# Fitting a nanobody to a protein adenylyltransferase

The site on this Methanomicrobiales protein adenylyltransferase mixes greasy side chains with hydroxyls, a charge and backbone polar groups, spread over helix, strand and loop. Covering such a surface means displacing its water, which pays off over hydrocarbon but is costly wherever a polar group is left without a partner.

Target sequence: MPGLIARPRRKSPVIKKLEAAAPAIRSTFGVTRIGIFGSFARGEETKKSDVDVVVDFAEGHATLKNFVALAERLEALFMRNVDLITVEGIDKYIRPRIEAEVIWIEG

Starting nanobody: EVQLVESGGRLVRTGGSLRLSCAASGSTSSIDEMGWFRQAPGKEREVVALIYLASGSTWHADFVKGRFTISRDNAKNTVYLQMNSLKPEDTAVYYCAALSFRESKLYWGQGTQVTVSS

The two are predicted to dock like this:
């Protein structure tokens, strides 16, 4: 039963920052979905934790230039290192685990 | 896992030429795109040139157009940046980057310093 109540009871600053920036990120980088997973999604982050971010790009936007630009924007936003992945790039075996914990950002 | 090692950065005079190399090792068959980025002190990193490994298609930033050329040697998993007509504003650390869409992974080299003197 513990896994059924995995949502954070209060939003971390990282999630709040991403919510505020999401409209600009979507328009600037052609992002259709963006979410937080890993320790920040589970409420287990430390001062040293990297932020795990998963993203979907619209067709034609999944390029090295765009990926680098987005990762750098997110690192500046969070003032932390960011591990950025795409949904399509996730290993099929572990994808259900990531999708079960991911906090997708509205806006 | 992929490792990228840049080489070839050094001090050159304005108007000179230099070739940078980036050797990729490890599970390199998963790499879809590679490129060169640069960062001068106090500035944000900027894209210089890109190459899509399957087709060989290239792209170059406007500020280097006609002066820099990206190329590859897939037999050795090496990409190159030929830098001609160098200017002092080209002074920066040059980084090689590689993206695997399949692994959802971005790889960086440690960088190589290029310094262009007046």
């Amino acid at each position: 039963m513990p896994g059924l109540i995995a949502r954070p009871r209060r939003k971390s600053p990282v999630i709040k920052k991403l919510e505020a920036a999401a409209p600009a990120i979507r328009s600037t980088f052609g992002v259709t979905r963006i979410g937080i997973f890993g320790s920040f999604a589970r409420g287990e982050e430390t001062k040293k934790s990297d932020v795990d971010v998963v993203v979907d790009f619209a067709e034609g936007h999944a390029t090295l230039k765009n990926f680098v630009a987005l990762a750098e924007r997110l690192e500046a936003l969070f003032m932390r290192n960011v591990d950025l992945i795409t949904v399509e790039g996730i290993d099929k075996y572990i994808r259900p685990r990531i999708e079960a914990e991911v906090i997708w950002i509205e806006g | 896992e992929v490792q990228l090692v840049e080489s070839g950065g050094r001090l050159v005079r304005t108007g000179g030429s230099l070739r940078l190399s980036c050797a990729a090792s490890g599970s390199t068959s998963s790499i879809d795109e590679m490129g060169w980025f640069r960062q001068a002190p106090g500035k944000e990193r900027e894209v210089v040139a890109l190459i899509y490994l399957a087709s060989g298609s290239t792209w170059h930033a406007d500020f280097v157009k006609g002066r820099f050329t990206i190329s590859r040697d897939n037999a050795k998993n090496t990409v190159y940046l030929q830098m001609n007509s160098l200017k002092p504003e080209d002074t920066a650390v040059y980084y090689c980057a590689a993206l695997s869409f399949r692994e959802s992974k971005l790889y960086w080299g440690q960088g190589t310093q290029v310094t262009v003197s007046s």

All structures and binding outcomes here come from computation, and none has been measured. Residues are numbered sequentially along each chain, without an antibody numbering scheme. Each round mutates the reference, meaning the best design so far, which at first is the starting nanobody.

## Round 1: A97->V + F101->Y

This pair of CDR3 mutations is predicted to be harmful. Valine adds branched bulk at binder position 97, and tyrosine adds a hydroxyl to the ring at 101. Neither the start nor the variant can be placed reliably on the target, so contacts offer no explanation. The start remains the reference.

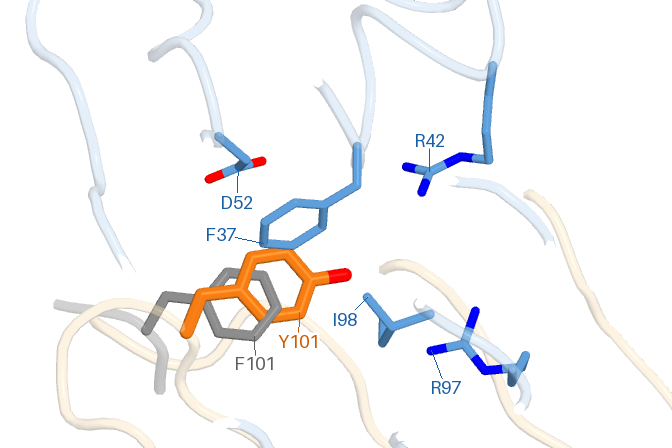
F101->Y is shown near target F37, R42, D52, R97 and I98, with the old binder laid onto the new pose, the old side chain gray, the new one orange and target residues blue. Only one of the repeated predictions is pictured each time, with dashes for its possible hydrogen bonds; the text counts only contacts that most of the models share.

## Round 2: E33->D + M34->T

Changing these CDR1 neighbours is predicted to be harmful, and both mutations are dropped. Aspartate keeps the negative charge on a shorter arm, while threonine replaces a flexible hydrophobe with a small polar branch. The binding geometry stays uncertain.

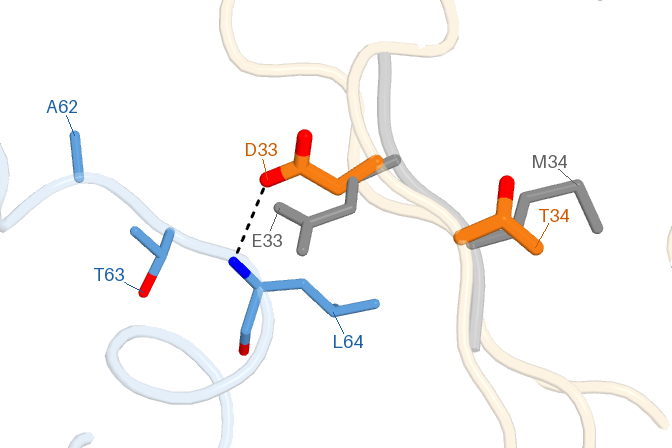
E33->D + M34->T is shown with target A62, T63 and L64.

## Round 3: R102->Q

On its own, R102->Q is predicted to be harmful. It removes a positive charge from CDR3 while keeping a polar tip, but without a trustworthy complex we cannot say why that matters. Arginine stays.

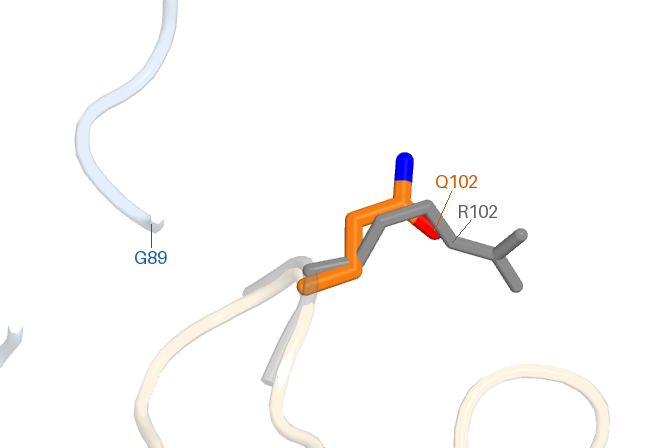
R102->Q is shown beside target G89.

## Round 4: Y52->F + L106->V

Together, these two trims are predicted to be harmful. CDR2 loses a hydroxyl and a CDR3 hydrophobe shortens by one carbon. The nanobody still has no well-defined position on the target, and the reference is unchanged.

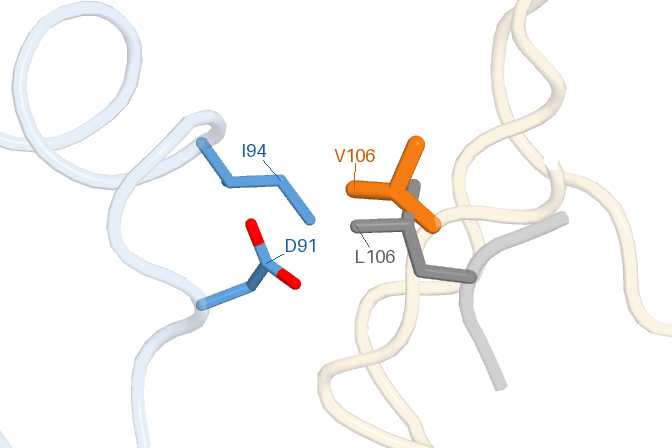
L106->V is shown near target D91 and I94, with the old binder laid onto the new pose.

## Round 5: G35->W + L50->W

The double tryptophan variant is predicted to be harmful and is set aside. It adds a great deal of aromatic surface to CDR1 and CDR2, yet no credible docking emerges.

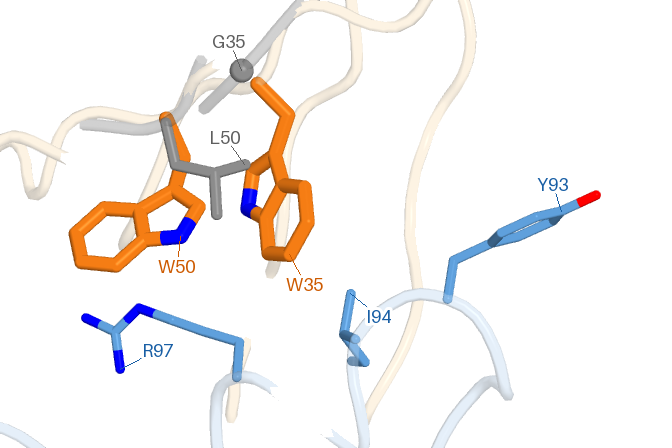
G35->W + L50->W is shown near target Y93, I94 and R97, with the old binder laid onto the new pose.

## Round 6: E33->L + L50->N

This exchange of polarity is predicted to be harmful. Binder position 33 goes from charged to greasy and position 50 from greasy to polar. The placement remains unresolved, so neither can be singled out, and the start is retained.

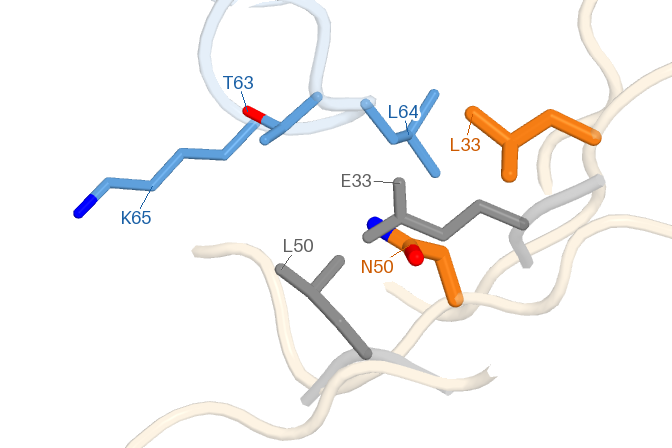
E33->L + L50->N is shown with target T63, L64 and K65.

## Round 7: E33->Q + L106->V

This combination is predicted to be helpful and becomes the reference. There is now an interface to read. Binder Q33 hydrogen-bonds to the backbone of target A62 and L64 and lies against T63 and L64, where a loop runs into a helix. Binder V106 nestles against that helix's L64, F67 and V68.

Glutamine has glutamate's reach, but it is neutral and can donate hydrogen bonds as well as accept them, which plausibly suits exposed backbone. Valine offers hydrocarbon to a hydrophobic patch. Since L106->V brought no gain alongside Y52->F in round 4, it is tempting to credit Q33, but neither mutation is tested alone.

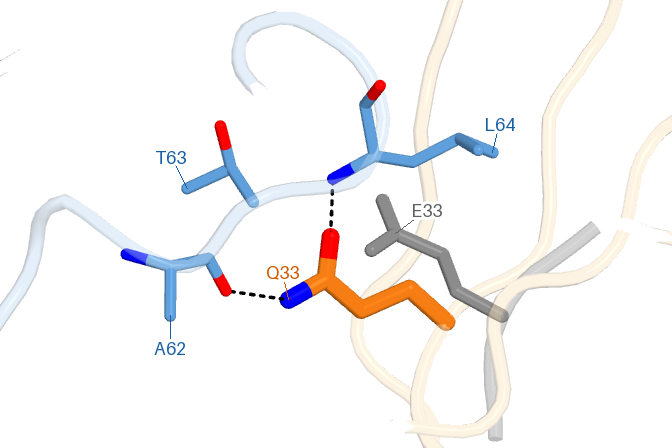
E33->Q is shown with target A62, T63 and L64.

## Round 8: G35->P

Proline here is predicted to be strongly harmful. Binder G35 only grazes target L64, yet the variant loses its defined placement altogether. Proline adds bulk, restricts the backbone and removes an amide hydrogen, so it may crowd L64 or distort the nanobody near Q33. Glycine is kept.

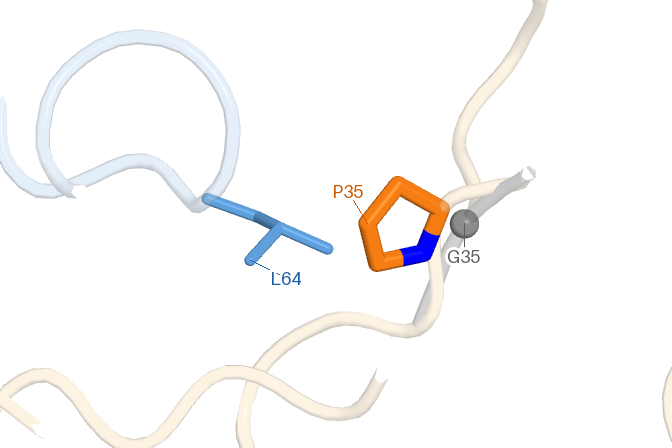
G35->P is shown beside target L64, with the variant laid onto the earlier design's pose.

## Round 9: M34->V + F101->L

These smaller hydrophobes are predicted to be helpful, and both enter the reference. Binder V34 brushes target L64 as methionine did, and L101 rests on target A62 as phenylalanine did. The unchanged contacts do not explain the gain. Leucine may fit the small alanine better, or valine may steady the backbone next to Q33, but their contributions cannot be separated.

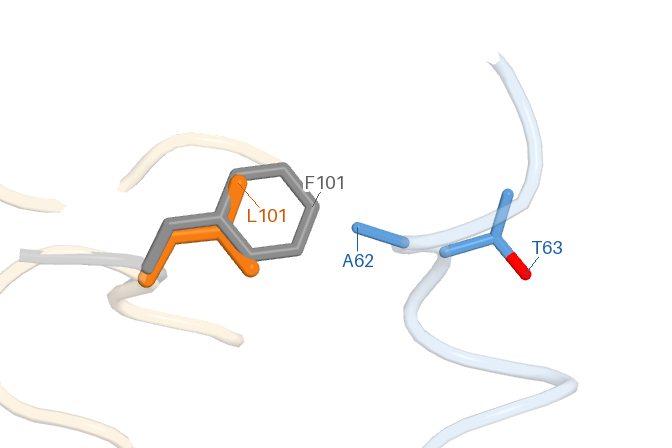
F101->L is shown with target A62 and T63.

## Round 10: R102->H + E103->T

Replacing this charged CDR3 pair is predicted to be harmless, with no real gain, so the reference stands. Both positions only skim target G89 before and after, which suggests a tolerant rim. Binder L99 also loses its contact with target T63, at no evident net cost.

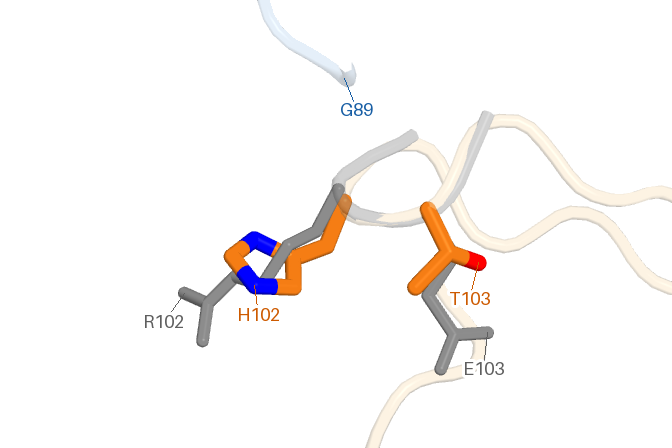
R102->H + E103->T is shown beside target G89.

## Round 11: Q33->V + L50->W

This pair is predicted to be very harmful, leaving no dependable binding mode, and is discarded. Valine's side chain cannot reproduce the hydrogen bonds from Q33 to the backbone of target A62 and L64. Tryptophan, meanwhile, puts a large ring where binder L50 already meets target L64. Lost bonding, crowding or both could be responsible.

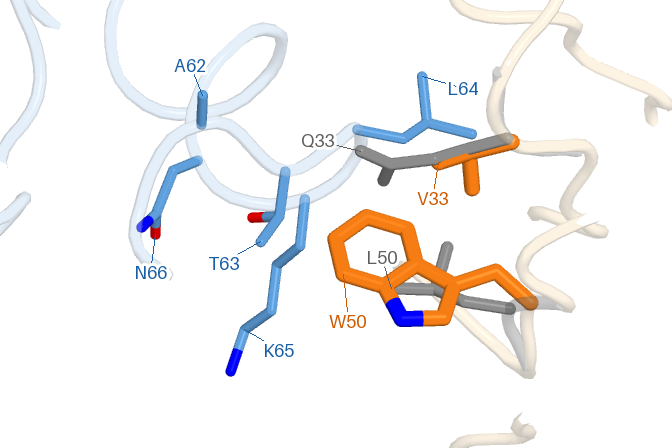
Q33->V + L50->W is shown with target A62, T63, L64, K65 and N66, with the variant laid onto the earlier design's pose.

## Round 12: G35->E + L101->Y

Made together, these mutations are predicted to be severely harmful, and neither is kept. In the reference, G35 lies just within reach of target L64 and L101 covers target A62, whereas the variant cannot be docked with confidence. Glutamate could force a charge against the leucine, and tyrosine may be too large beside the alanine. Every replacement of G35 so far belongs to a poorer design, though only proline was tested alone.

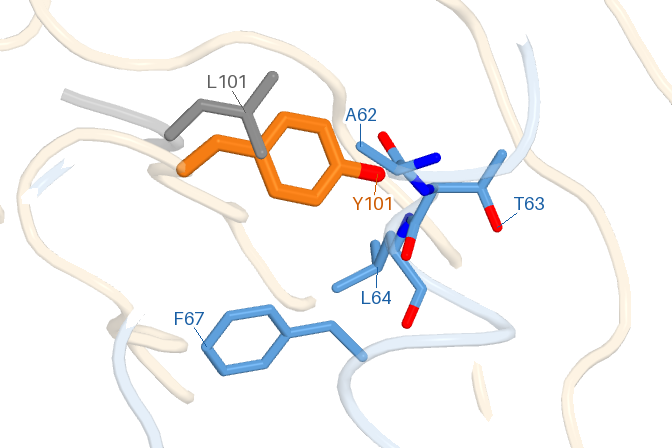
L101->Y is shown with target A62, T63, L64 and F67, with the variant laid onto the earlier design's pose.

## Round 13: A97->I + E103->S

This CDR3 pair is predicted to be strongly harmful. The placement becomes unreliable and the reference holds. Binder A97 sits directly against target L64, while E103 has only a glancing contact with target G89. Because position 103 accepted threonine in round 10, the bulkier isoleucine is the likelier culprit, although this round does not isolate it.

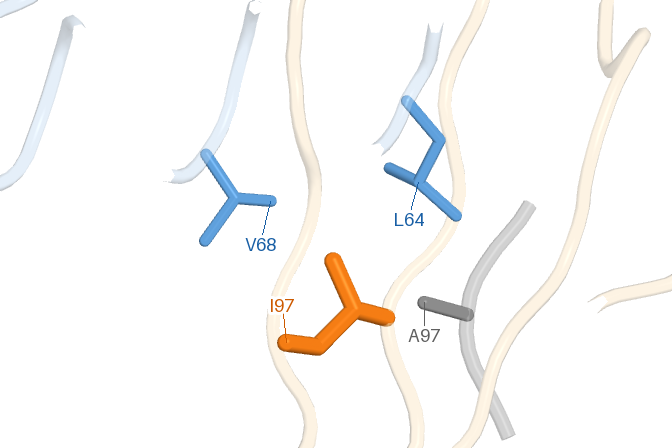
A97->I is shown with target L64 and V68.

## Round 14: Q33->P + R102->K

These mutations are predicted to be very harmful and are not carried forward. The complex again loses its definition. Lysine preserves the charge at a position that hardly reaches target G89. Proline removes the amide that bonds to the backbone of target A62 and L64 and also constrains CDR1, so suspicion falls mainly there.

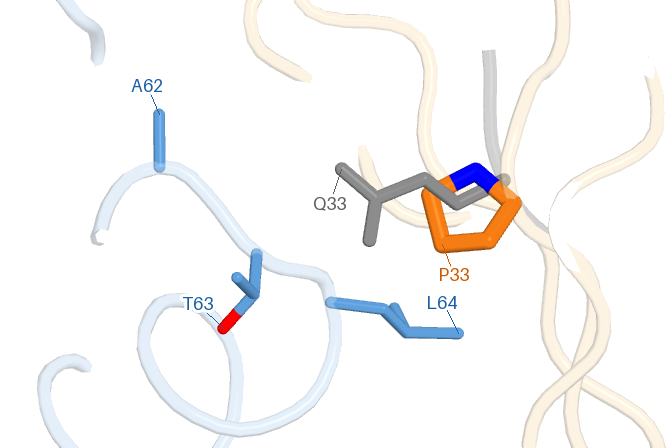
Q33->P is shown with target A62, T63 and L64.

## Round 15: T28->V

Swapping this hydroxyl for a methyl is predicted to be harmless, leaving the design about level. Neither side chain at this CDR1 position makes lasting contact with the target, which fits the indifference. The reference keeps threonine.

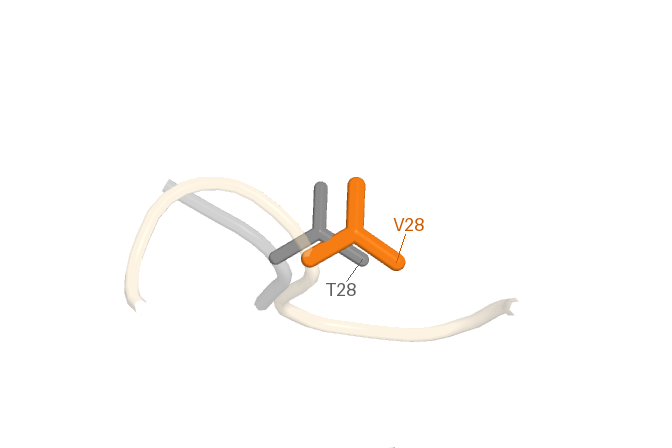
T28->V is shown with no target residue close enough to be drawn.

## Round 16: Y52->F

Removing the tyrosine hydroxyl is predicted to be helpful, and F52 joins the reference. The CDR2 ring leans on target T63 in both designs, while binder L99 gives up its contact with T63. Perhaps phenylalanine keeps the useful packing without the cost of stripping water from a hydroxyl. The same mutation was part of the losing pair in round 4, but that design still carried E33 and had no settled interface, so the benefit may depend on context.

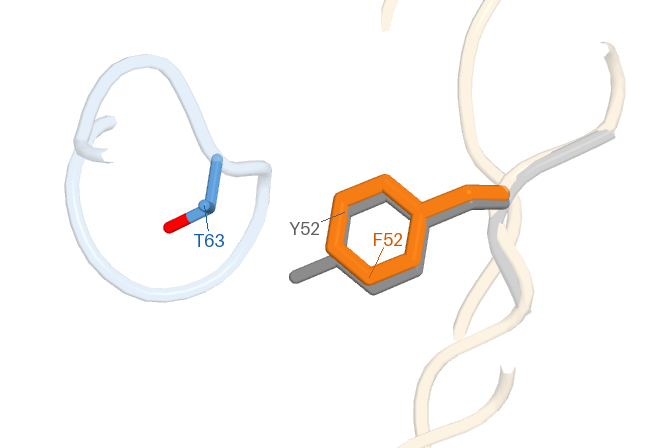
Y52->F is shown beside target T63.

## Round 17: A97->V + R102->Q

This pairing is predicted to be harmful and is dropped. Binder V97 still presses on target L64 and Q102 still grazes target G89, so the contacts show no obvious cause. Either mutation could contribute: every design with a larger residue at 97 has fared worse, and R102->Q alone was unfavorable in round 3.

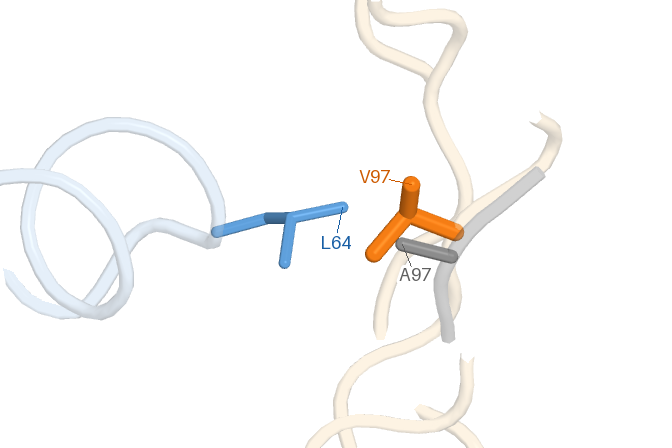
A97->V is shown beside target L64.

## Round 18: S104->N

Asparagine at this CDR3 position is predicted to be harmful, so serine stays. Binder S104 lies against I85 on a target strand and hydrogen-bonds to both the backbone and side chain of target T86. N104 keeps these interactions and adds packing and a backbone hydrogen bond with target G89. Contacts alone therefore do not explain the loss. The larger amide may cost more in strain or desolvation than its extra reach repays.

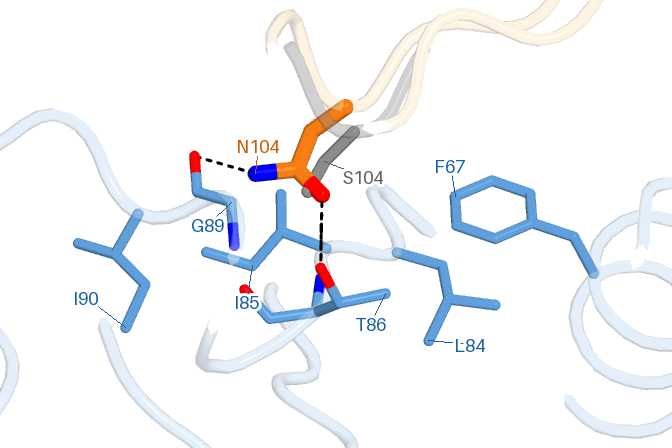
S104->N is shown with target F67, L84, I85, T86, G89 and I90.

## The design with E33->Q + M34->V + Y52->F + F101->L + L106->V

The best design overall is the reference from round 16. It is predicted to be far better than the start, although its modelled interface carries only moderate confidence.

Final sequence: EVQLVESGGRLVRTGGSLRLSCAASGSTSSIDQVGWFRQAPGKEREVVALIFLASGSTWHADFVKGRFTISRDNAKNTVYLQMNSLKPEDTAVYYCAALSLRESKVYWGQGTQVTVSS

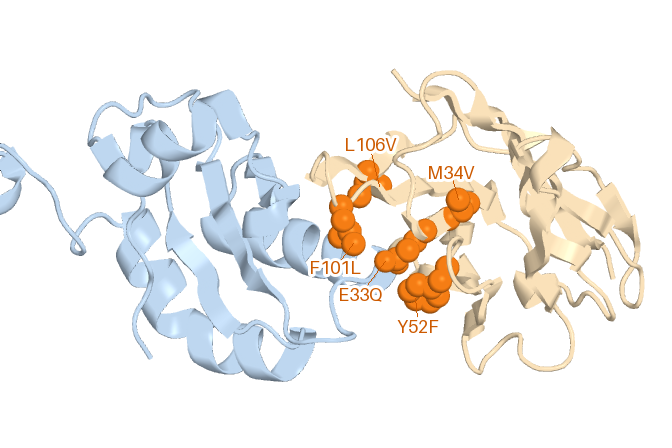
The whole final complex is shown with the target pale blue, the binder pale orange and the side chains that differ from the start as orange spheres.

The predictions favor a hydrophobic cradle around target L64, F67 and V68. Binder L50, A97, L99 and V106 surround L64 together with framework F37. Binder L99 and V106 extend to F67, while binder F37, V106 and W108 cover V68. Around this core, binder V47 and W59 lie against target K65, F52 offers a plain aromatic ring to T63, and L101 offers an aliphatic side chain to A62.

They also favor neutral polar side chains where target backbone is available: glutamine at binder position 33 for A62 and L64, and a small serine at 104 for T86.

The predictions argue against adding bulk near target L64, so glycine at binder position 35, alanine at 97 and leucine at 50 are best retained, as is the amide at 33, though most of that evidence comes from paired mutations. Binder position 28 tolerates valine, and the rim at 102 and 103 accepts some changes, but glutamine at 102 is disfavored. At 104, the compact hydroxyl is preferred even over an amide that touches more of the target.